The starting design was a 65-residue minibinder that laid three strands and part of a helix against its target, a thioesterase superfamily protein from Lentisphaerota.

Target sequence: MDFYTLVRPEHLNHYGYLFGGCMLKWVDEYAYIAALREFPSCRLVTRAMDAASFTQSVNNGALLRFRVCRIHLGRTSATYRVTVVARDFQANDVYPVFEISVTMVSISADGKKSPLPEPIVTGDGSDCD

Starting design: DNPYGVAPLMRIKGKVIANVFVIDDEGELHVKQFEFDDEDDLSDEEVREKAEKLAEKYYEEVLNQ

In silico complex, binder last:
């Protein structure tokens, strides 16, 4: 499942690059949307995020593509890989920016973990392959 | 599977820019950016370790709010 965000001046740090906090908030939101689409009857909360590598800076006016796919399904949790690629029209360049995993947990009304049902197949058919 | 960590982490223009995140008990994302000089000729592993200590400290601060 693909999501797109245009980097605007209000998203930049004082160096003129995208704030990392903006990128993480988009990652969290898009992972949640992808999870909600597979498990619409569940109350899902983010439990963890994990990233292994250093991140490339992103300039103003770049178009970000967030590709979200499920990489693990547990009894009460699902883990999604989010891969971020930038298209920088000013530099005429396309490059990988960032990769992170996001783990969502299903919770009951009392805040305890609850089992996930079978995921709804959305018909896009594409995983992280 | 940590409720805190460092991402994004960048080494750019003689600075380390470390985005430290915490996921609280409600599932809310808290992010704080730290900067420090890259003057000490640190390895990538040493830079990440320094940033992870900042993440642990921020996690404790968020829990005490």
């Amino acid at each position: 499942m693909d999501f797109y965000t245009l980097v605007r001046p209000e998203h930049l740090n004082h160096y003129g690059y995208l704030f990392g906090g903006c990128m993480l908030k988009w990652v969290d939101e898009y992972a949640y949307i992808a999870a909600l689409r597979e498990f619409p009857s569940c109350r899902l909360v983010t439990r963890a995020m994990d990233a292994a590598s250093f991140t490339q800076s992103v300039n103003n006016g770049a178009l970000l593509r967030f590709r979200v796919c499920r990489i693990h399904l547990g009894r009460t949790s699902a883990t999604y890989r989010v891969t971020v690629v930038a298209r920088d029209f000013q530099a005429n360049d396309v490059y990988p920016v960032f990769e992170i995993s996001v783990t969502m947990v299903s919770i009951s009304a009392d805040g305890k973990k609850s089992p996930l049902p079978e995921p709804i197949v959305t018909g896009d058919g594409s995983d992280c392959d | 599977d940590n409720p805190y960590g460092v991402a994004p982490l960048m080494r750019i223009k003689g600075k380390v820019i470390a985005n430290v995140f915490v996921i609280d008990d409600e599932g809310e994302l808290h992010v704080k950016q730290f900067e420090f000089d890259d003057e000490d000729d640190l390895s990538d592993e040493e830079v990440r370790e320094k940033a992870e200590k900042l993440a642990e400290k921020y996690y404790e601060e968020v829990l005490n709010q």

On the binder's first strand, Leu9 formed a backbone hydrogen bond with target Thr55 and leaned on the adjacent Phe54. The second and third strands covered target Gly20, Gly21, Leu24 and Met49, reaching Tyr15 on one side and Thr46 to Ala48 on the other. All structures and changes in binding described here came from computation, and none was measured.

## Step 1: M10N

Binder Met10, on the first strand, rested against target Thr55 and Ser57. With asparagine there, the design was predicted to bind far worse. It could not be placed reliably on the target, so no new contacts could be read. This particular background may have depended on methionine's packing. The starting design remained the incumbent, the best so far.

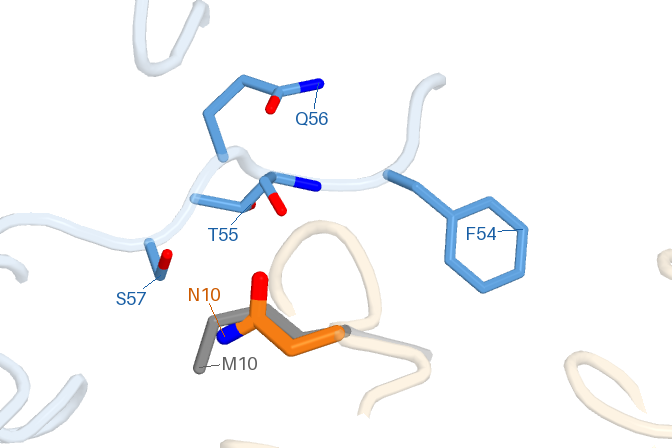
M10N overlaid on the earlier pose, with the old side chain gray, the new one orange and target Phe54, Thr55, Gln56 and Ser57 blue. Only one of the repeated predictions is pictured each time, with dashes for its possible hydrogen bonds; the text goes by what most predictions agree on, which may be fewer bonds.

## Step 2: D1Q/R11F/K15L

The binder's terminal Asp1 lay against target Ala48, its Arg11 met target Phe54, and its Lys15 grazed target Tyr15. Replacing all three made the modelled interaction much weaker, and no dependable binding geometry emerged. Trading charged residues for neutral, mostly hydrophobic ones may have disturbed how the strands presented themselves, but no single replacement could be blamed.

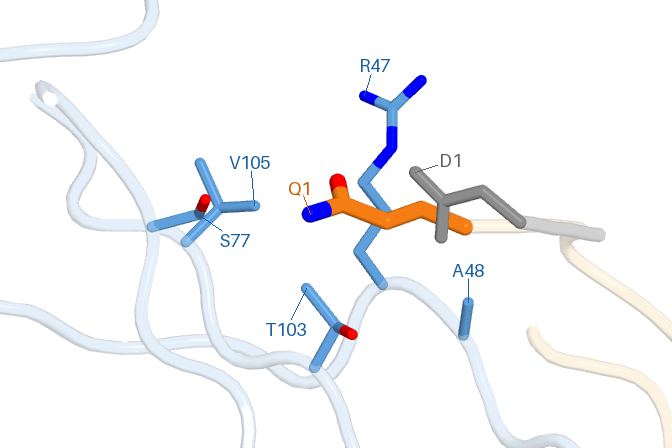
D1Q overlaid on the earlier pose, near target Arg47, Ala48 and Thr103.

## Step 3: D1V/E35L/R48K

Binder Asp1 contacted target Ala48, third-strand Glu35 hydrogen-bonded to and packed against target Tyr15, and Arg48 in the binder's helix brushed target Ser53 and Phe54. The variant was expected to be a weaker binder and was dropped. Its placement was uncertain. Leucine cannot supply glutamate's side-chain hydrogen bond, which was one possible cause among the three changes.

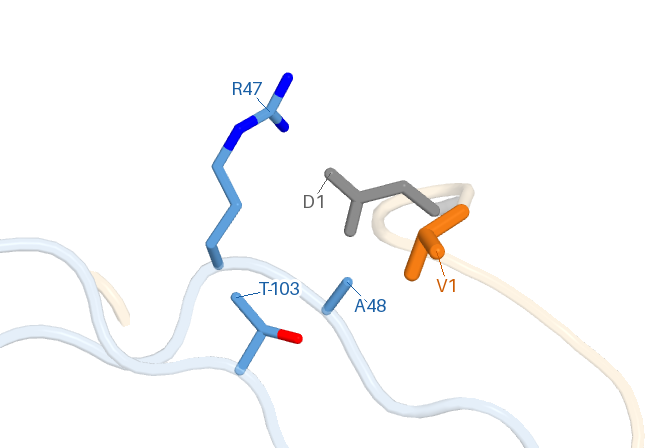
D1V with target Arg47, Ala48 and Thr103.

## Step 4: V47A

Val47, in the binder's helix, had no persistent contact with the target. Shortening it to alanine weakened the modelled interaction and left the docking unresolved. The contacts did not explain this, though valine may have supported the binder's surface near target Phe54.

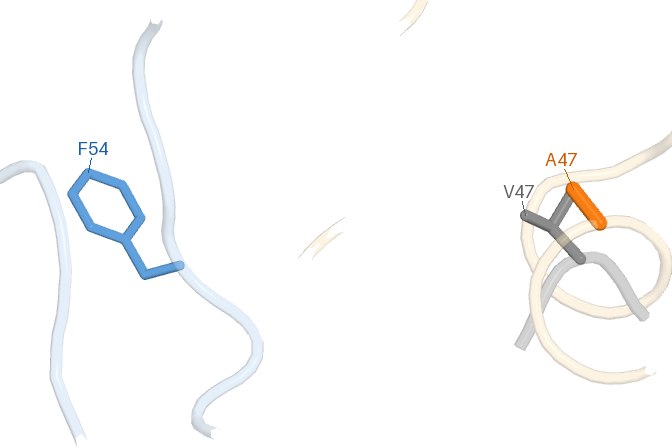
V47A beside target Phe54.

## Step 5: E35S

Serine replaced binder Glu35, the hydrogen-bond partner of target Tyr15. This design was predicted to bind worse, and its position on the target was unclear. Together with step 3, the result suggested that reaching this target loop took a side chain both long and polar. The starting design was still the incumbent.

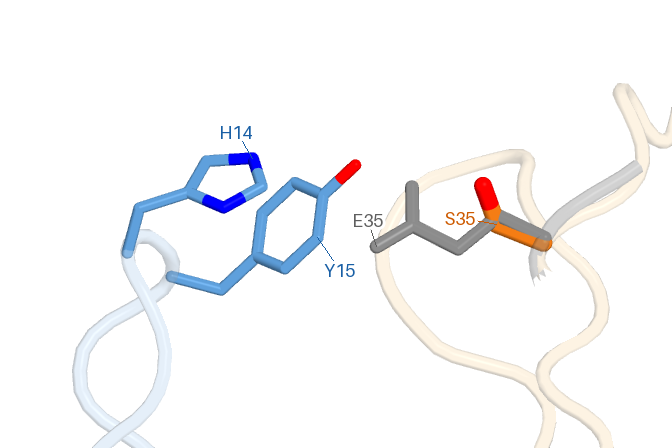
E35S with target His14 and Tyr15.

## Step 6: M10N/K13P/Q33E

Binder Met10 lay against target Thr55 and Ser57, Lys13 sat in a binder loop without a regular partner, and third-strand Gln33 rested on target Phe19. With all three replaced, the modelled interaction became much stronger, and this design became the incumbent.

Asn10 kept the Thr55 contact and hydrogen-bonded to Ser57, while Glu33 stayed on Phe19. Pro13 made no lasting target contact but may have stiffened the turn between strands. Since M10N alone had fared badly, its effect seemed to depend on one or both companions, and the credit belonged to the combination.

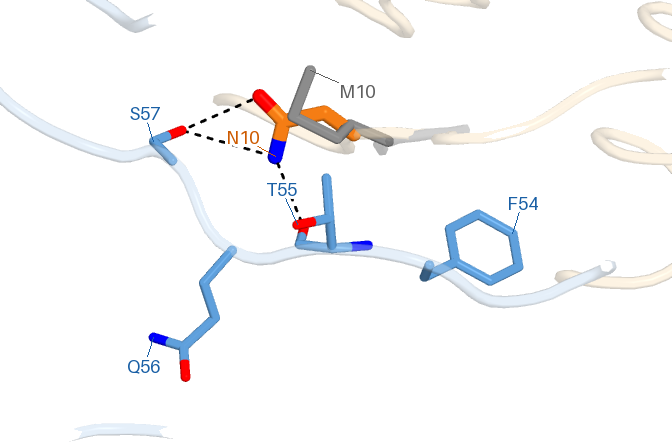
M10N with target Phe54, Thr55, Gln56 and Ser57.

## Step 7: V47A

In the new incumbent, binder Val47 packed against target Phe54. The alanine variant was expected to be a much weaker binder and was set aside. Ala47 no longer held the ring. Binder Pro8 also exchanged target Gly20 and Met23 for Ser53, and binder Ala7 lost its packing with target Phe98. Removing hydrophobic bulk beside Phe54 apparently let the first strand shift.

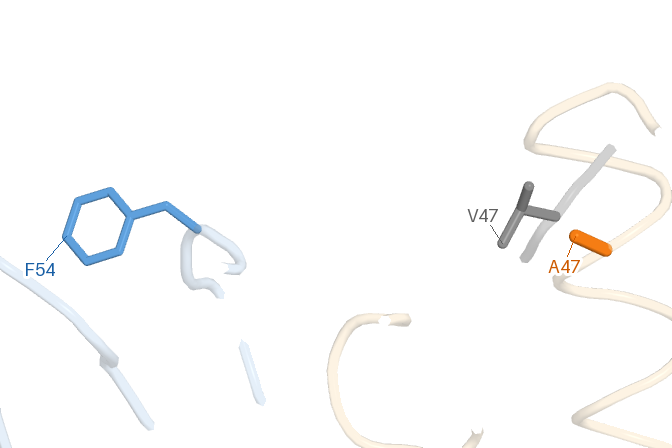
V47A and the ring of target Phe54.

## Step 8: V6L/R11V/F21Y/V31E

Of these four binder residues, Val6 had no consistent target contact, Arg11 met target Phe54, Phe21 covered target Leu24 and Met49, and Val31 sat against target Gly21 and Leu24. Predicted binding was far worse, with no trustworthy arrangement of the complex. Burying a glutamate against Leu24 was a plausible cost, as was adding a hydroxyl to that hydrophobic patch, but neither was tested separately.

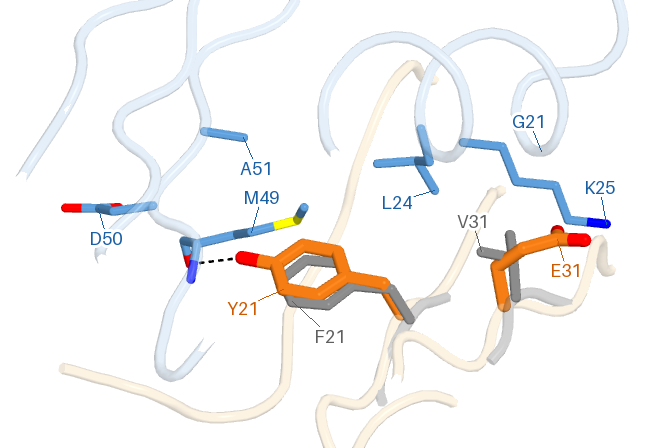
F21Y and V31E among target Gly21, Leu24, Lys25 and Met49.

## Step 9: A7G

Ala7, on the binder's first strand, packed against target Ala51 and Phe98. With glycine in its place, the design was predicted to bind far better and took over as the incumbent. Gly7 only skimmed target Leu24, Ala51 and Phe98, so added packing there did not explain the gain. Losing the methyl group may have relieved crowding or allowed a backbone shape that fitted the target more comfortably.

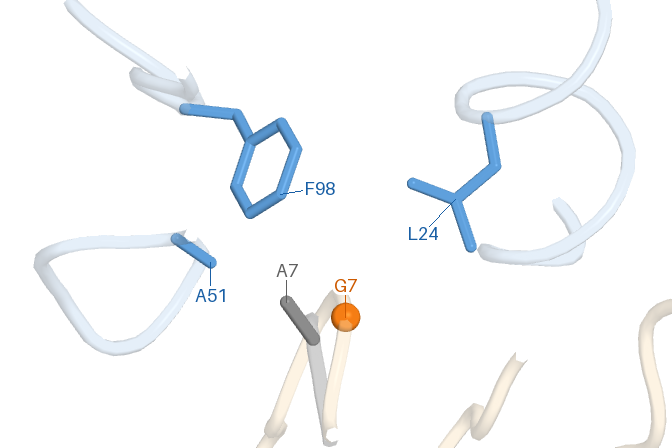
A7G with target Leu24, Ala51 and Phe98.

## Step 10: D40K

This replacement reversed the charge of Asp40, a binder loop residue with no sustained target contact. The modelled interaction got much weaker, and the variant found no convincing position. The contacts offered no explanation, though altered loop shape or charge balance was possible. Asp40 stayed.

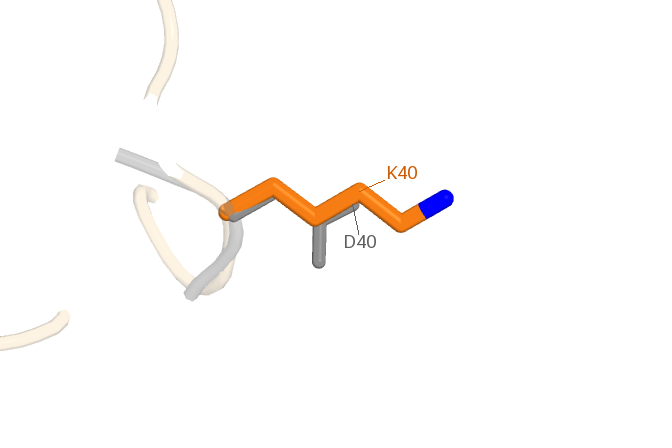
D40K overlaid on the earlier pose, with no target residue near enough to draw.

## Step 11: P8A/D40K/V47A

Binder Pro8 nestled among target Gly20, Met23, Leu24, Thr55 and Phe98. It was replaced along with binder Asp40, away from the interface, and Val47, on target Phe54. The result was expected to be a weaker binder than the incumbent.

Ala8 only grazed Thr55, Ala47 scarcely reached Phe54, and Lys40 found no partner. Binder Phe21 lost target Leu24, while binder Val31 gained target Lys25. Thinner packing may have contributed, but the loss was milder than with D40K alone, which cautioned against simply adding up effects.

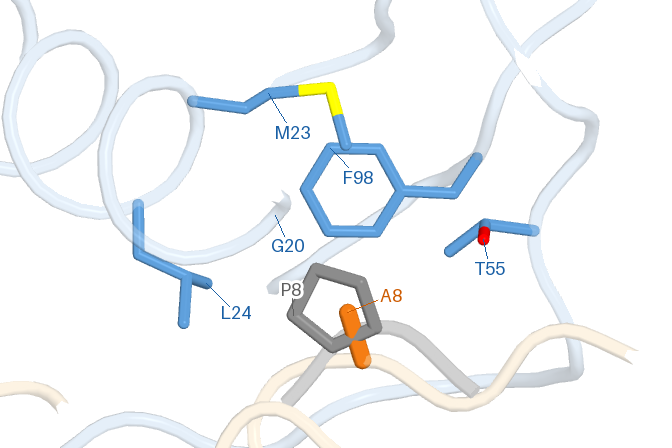
P8A among target Gly20, Met23, Leu24, Thr55 and Phe98.

## Step 12: N10Q/F21V/R48M

In the incumbent, Asn10 hydrogen-bonded to target Ser57, Phe21 covered target Leu24 and Met49, and Arg48 lay on target Phe54. Changing the three greatly weakened the modelled interaction.

Gln10 touched Ser57 without the hydrogen bond, Val21 hardly reached Leu24, and Met48 merely brushed target Ala52. Binder Leu29 also came off target Lys25. Each replaced site gave something up, so the cost was probably shared.

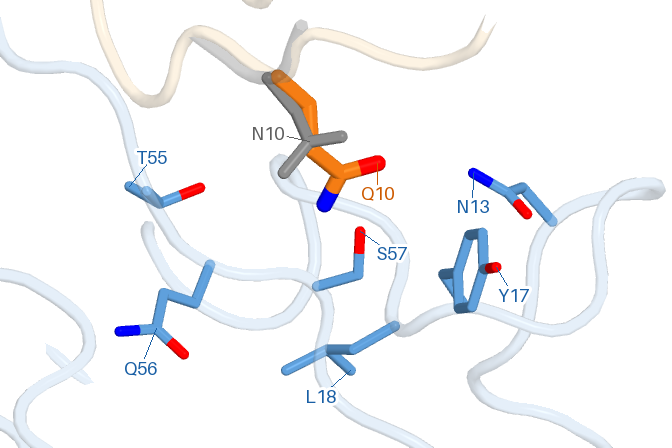
N10Q with target Asn13, Tyr17, Thr55 and Ser57.

## Step 13: I17L

Ile17, on the binder's second strand, leaned on target Tyr15. Its leucine variant was predicted to bind about as well, and the incumbent was kept. Leu17 preserved the contact, and binder Val31 picked up target Lys25. The tyrosine seemed to accept either branching pattern in a hydrophobic neighbour of this size.

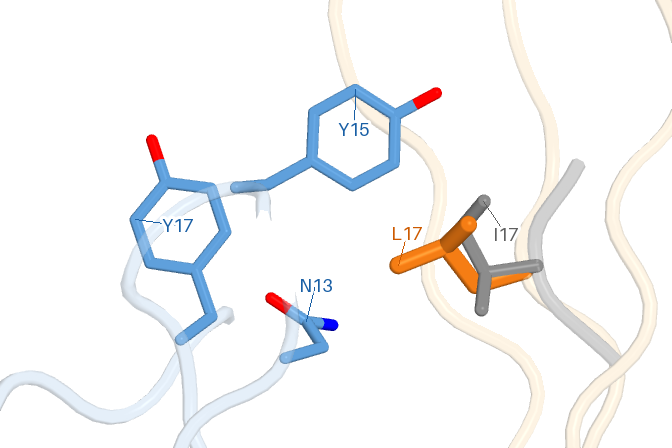
I17L with target Asn13, Tyr15 and Tyr17.

## Step 14: K15Y/I23V/L29K

Binder Lys15 lightly touched target Tyr15, binder Ile23 lay along target Thr46 to Ala48, and binder Leu29 fitted among target Leu24, Lys25, Asp28 and Met49. After replacement, the design was expected to be a far weaker binder, and its docking was unreliable. Lysine at position 29 might have paired with Asp28, but would also have brought charge beside Lys25 and two hydrophobic side chains. That mismatch was one candidate cause, and the shorter Val23 another.

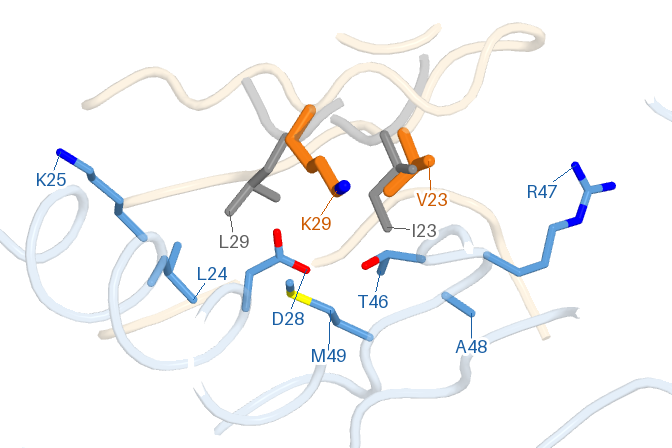
L29K and I23V with target Leu24, Lys25, Asp28 and Thr46 to Met49.

## Step 15: E26D

Glu26, in a binder loop, made only glancing contact with target Val45. Shortening it by one methylene made the modelled interaction much weaker, so the glutamate was retained. Asp26 had no stable target contact, but so small a difference did not account for so large a loss.

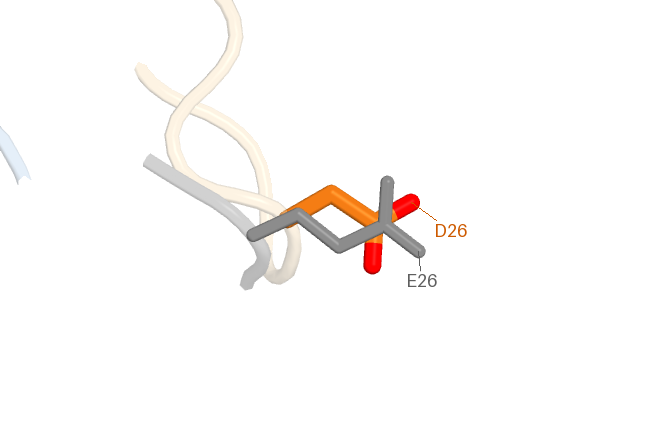
E26D, with no target residue close enough to show.

## Step 16: P8A/V47A/R48K

Binder Pro8 occupied the hollow formed by target Gly20, Met23, Leu24, Thr55 and Phe98, while binder Val47 and Arg48 both met target Phe54. The triple variant was predicted to bind worse, leaving the step 9 design as the incumbent.

Lys48 still packed against Phe54, but Ala47 hardly did. Ala8 made only light contacts, and binder Phe21 lost target Leu24. V47A was the likeliest liability, since it had lowered predicted binding on its own in two backgrounds.

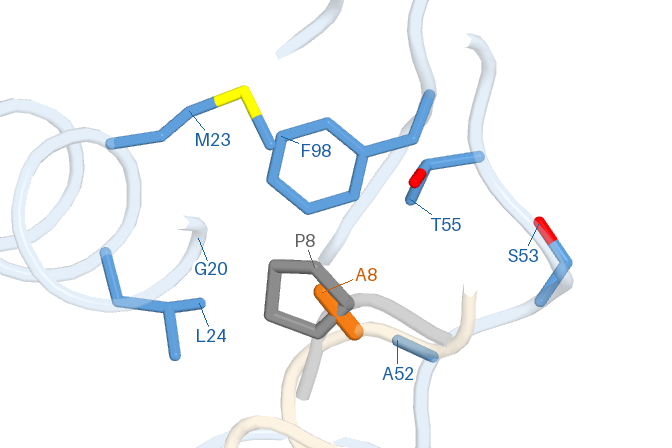
P8A with target Gly20, Met23, Leu24, Ala52, Ser53, Thr55 and Phe98.

## Step 17: P3S/P8A/E45K/R48K

Neither Pro3 on the binder's first strand nor Glu45 in its helix had a regular target partner. Binder Pro8 filled the hollow by target Leu24 and Phe98, and binder Arg48 lay on target Phe54. With these four replacements the modelled interaction got stronger, and the variant became the incumbent.

Ser3 grazed target Arg47 and Ala48, Ala8 sat loosely in the hollow, Lys45 stayed free, and Lys48 held Phe54. Binder Val31 gained target Lys25 as binder Phe21 lost Leu24. Compared with step 16, this design kept Val47 and added P3S/E45K, any of which could have made the difference.

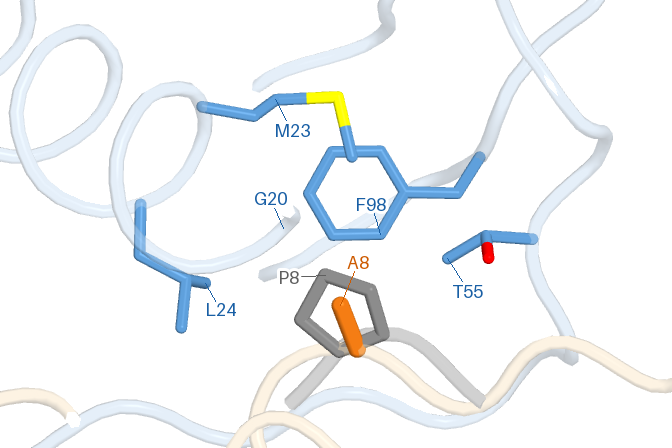
P8A surrounded by target Gly20, Met23, Leu24, Thr55 and Phe98.

## The resulting design

The step 17 design was the best overall. It carried P3S/A7G/P8A/M10N/K13P/Q33E/E45K/R48K and was predicted to bind far better than the start, with a confidently modelled interface.

Final sequence: DNSYGVGALNRIPGKVIANVFVIDDEGELHVKEFEFDDEDDLSDKEVKEKAEKLAEKYYEEVLNQ

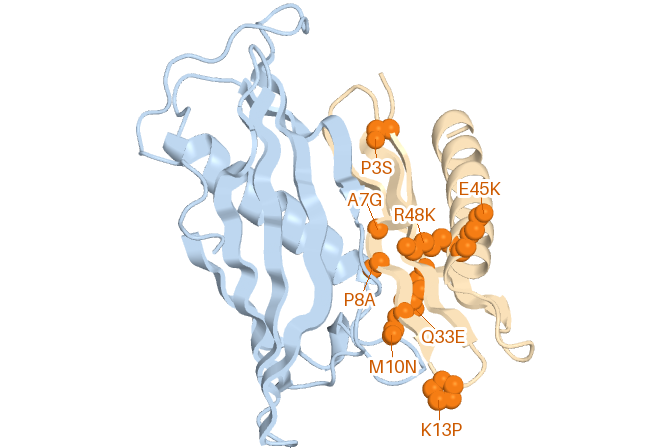
The whole final complex, with the target pale blue, the binder pale orange and side chains that differ from the start as orange spheres.

## What the target wanted

The predictions favored a first strand paired with target Thr55 through the backbone of binder Leu9, with glycine at position 7, the only gain isolated by a single replacement. Target Phe54 was best surrounded by the binder's Leu9, Arg11, Asp44, Val47 and a long lysine or arginine at position 48. Hydrophobic binder residues Phe21, Ile23, Leu29 and Val31 covered the patch around target Leu24, Ala48 and Met49, and either isoleucine or leucine at position 17 suited target Tyr15.

Around this packing, the favored side chains were polar and of matching reach. In the final model, binder Asn10 hydrogen-bonded to target Ser57, Asn19 to the backbone of target Gly21, Glu33 to target Asn13, and Glu35 to target His14 and Tyr15. Asn10 was favored only in the company of Pro13 and Glu33.

The predictions argued against shrinking binder Val47 or Glu35 and, less directly, against shrinking Phe21 or putting charge at positions 29 and 31. They also favored keeping the binder's loop residues Glu26 and Asp40, although neither made substantial contact with the target.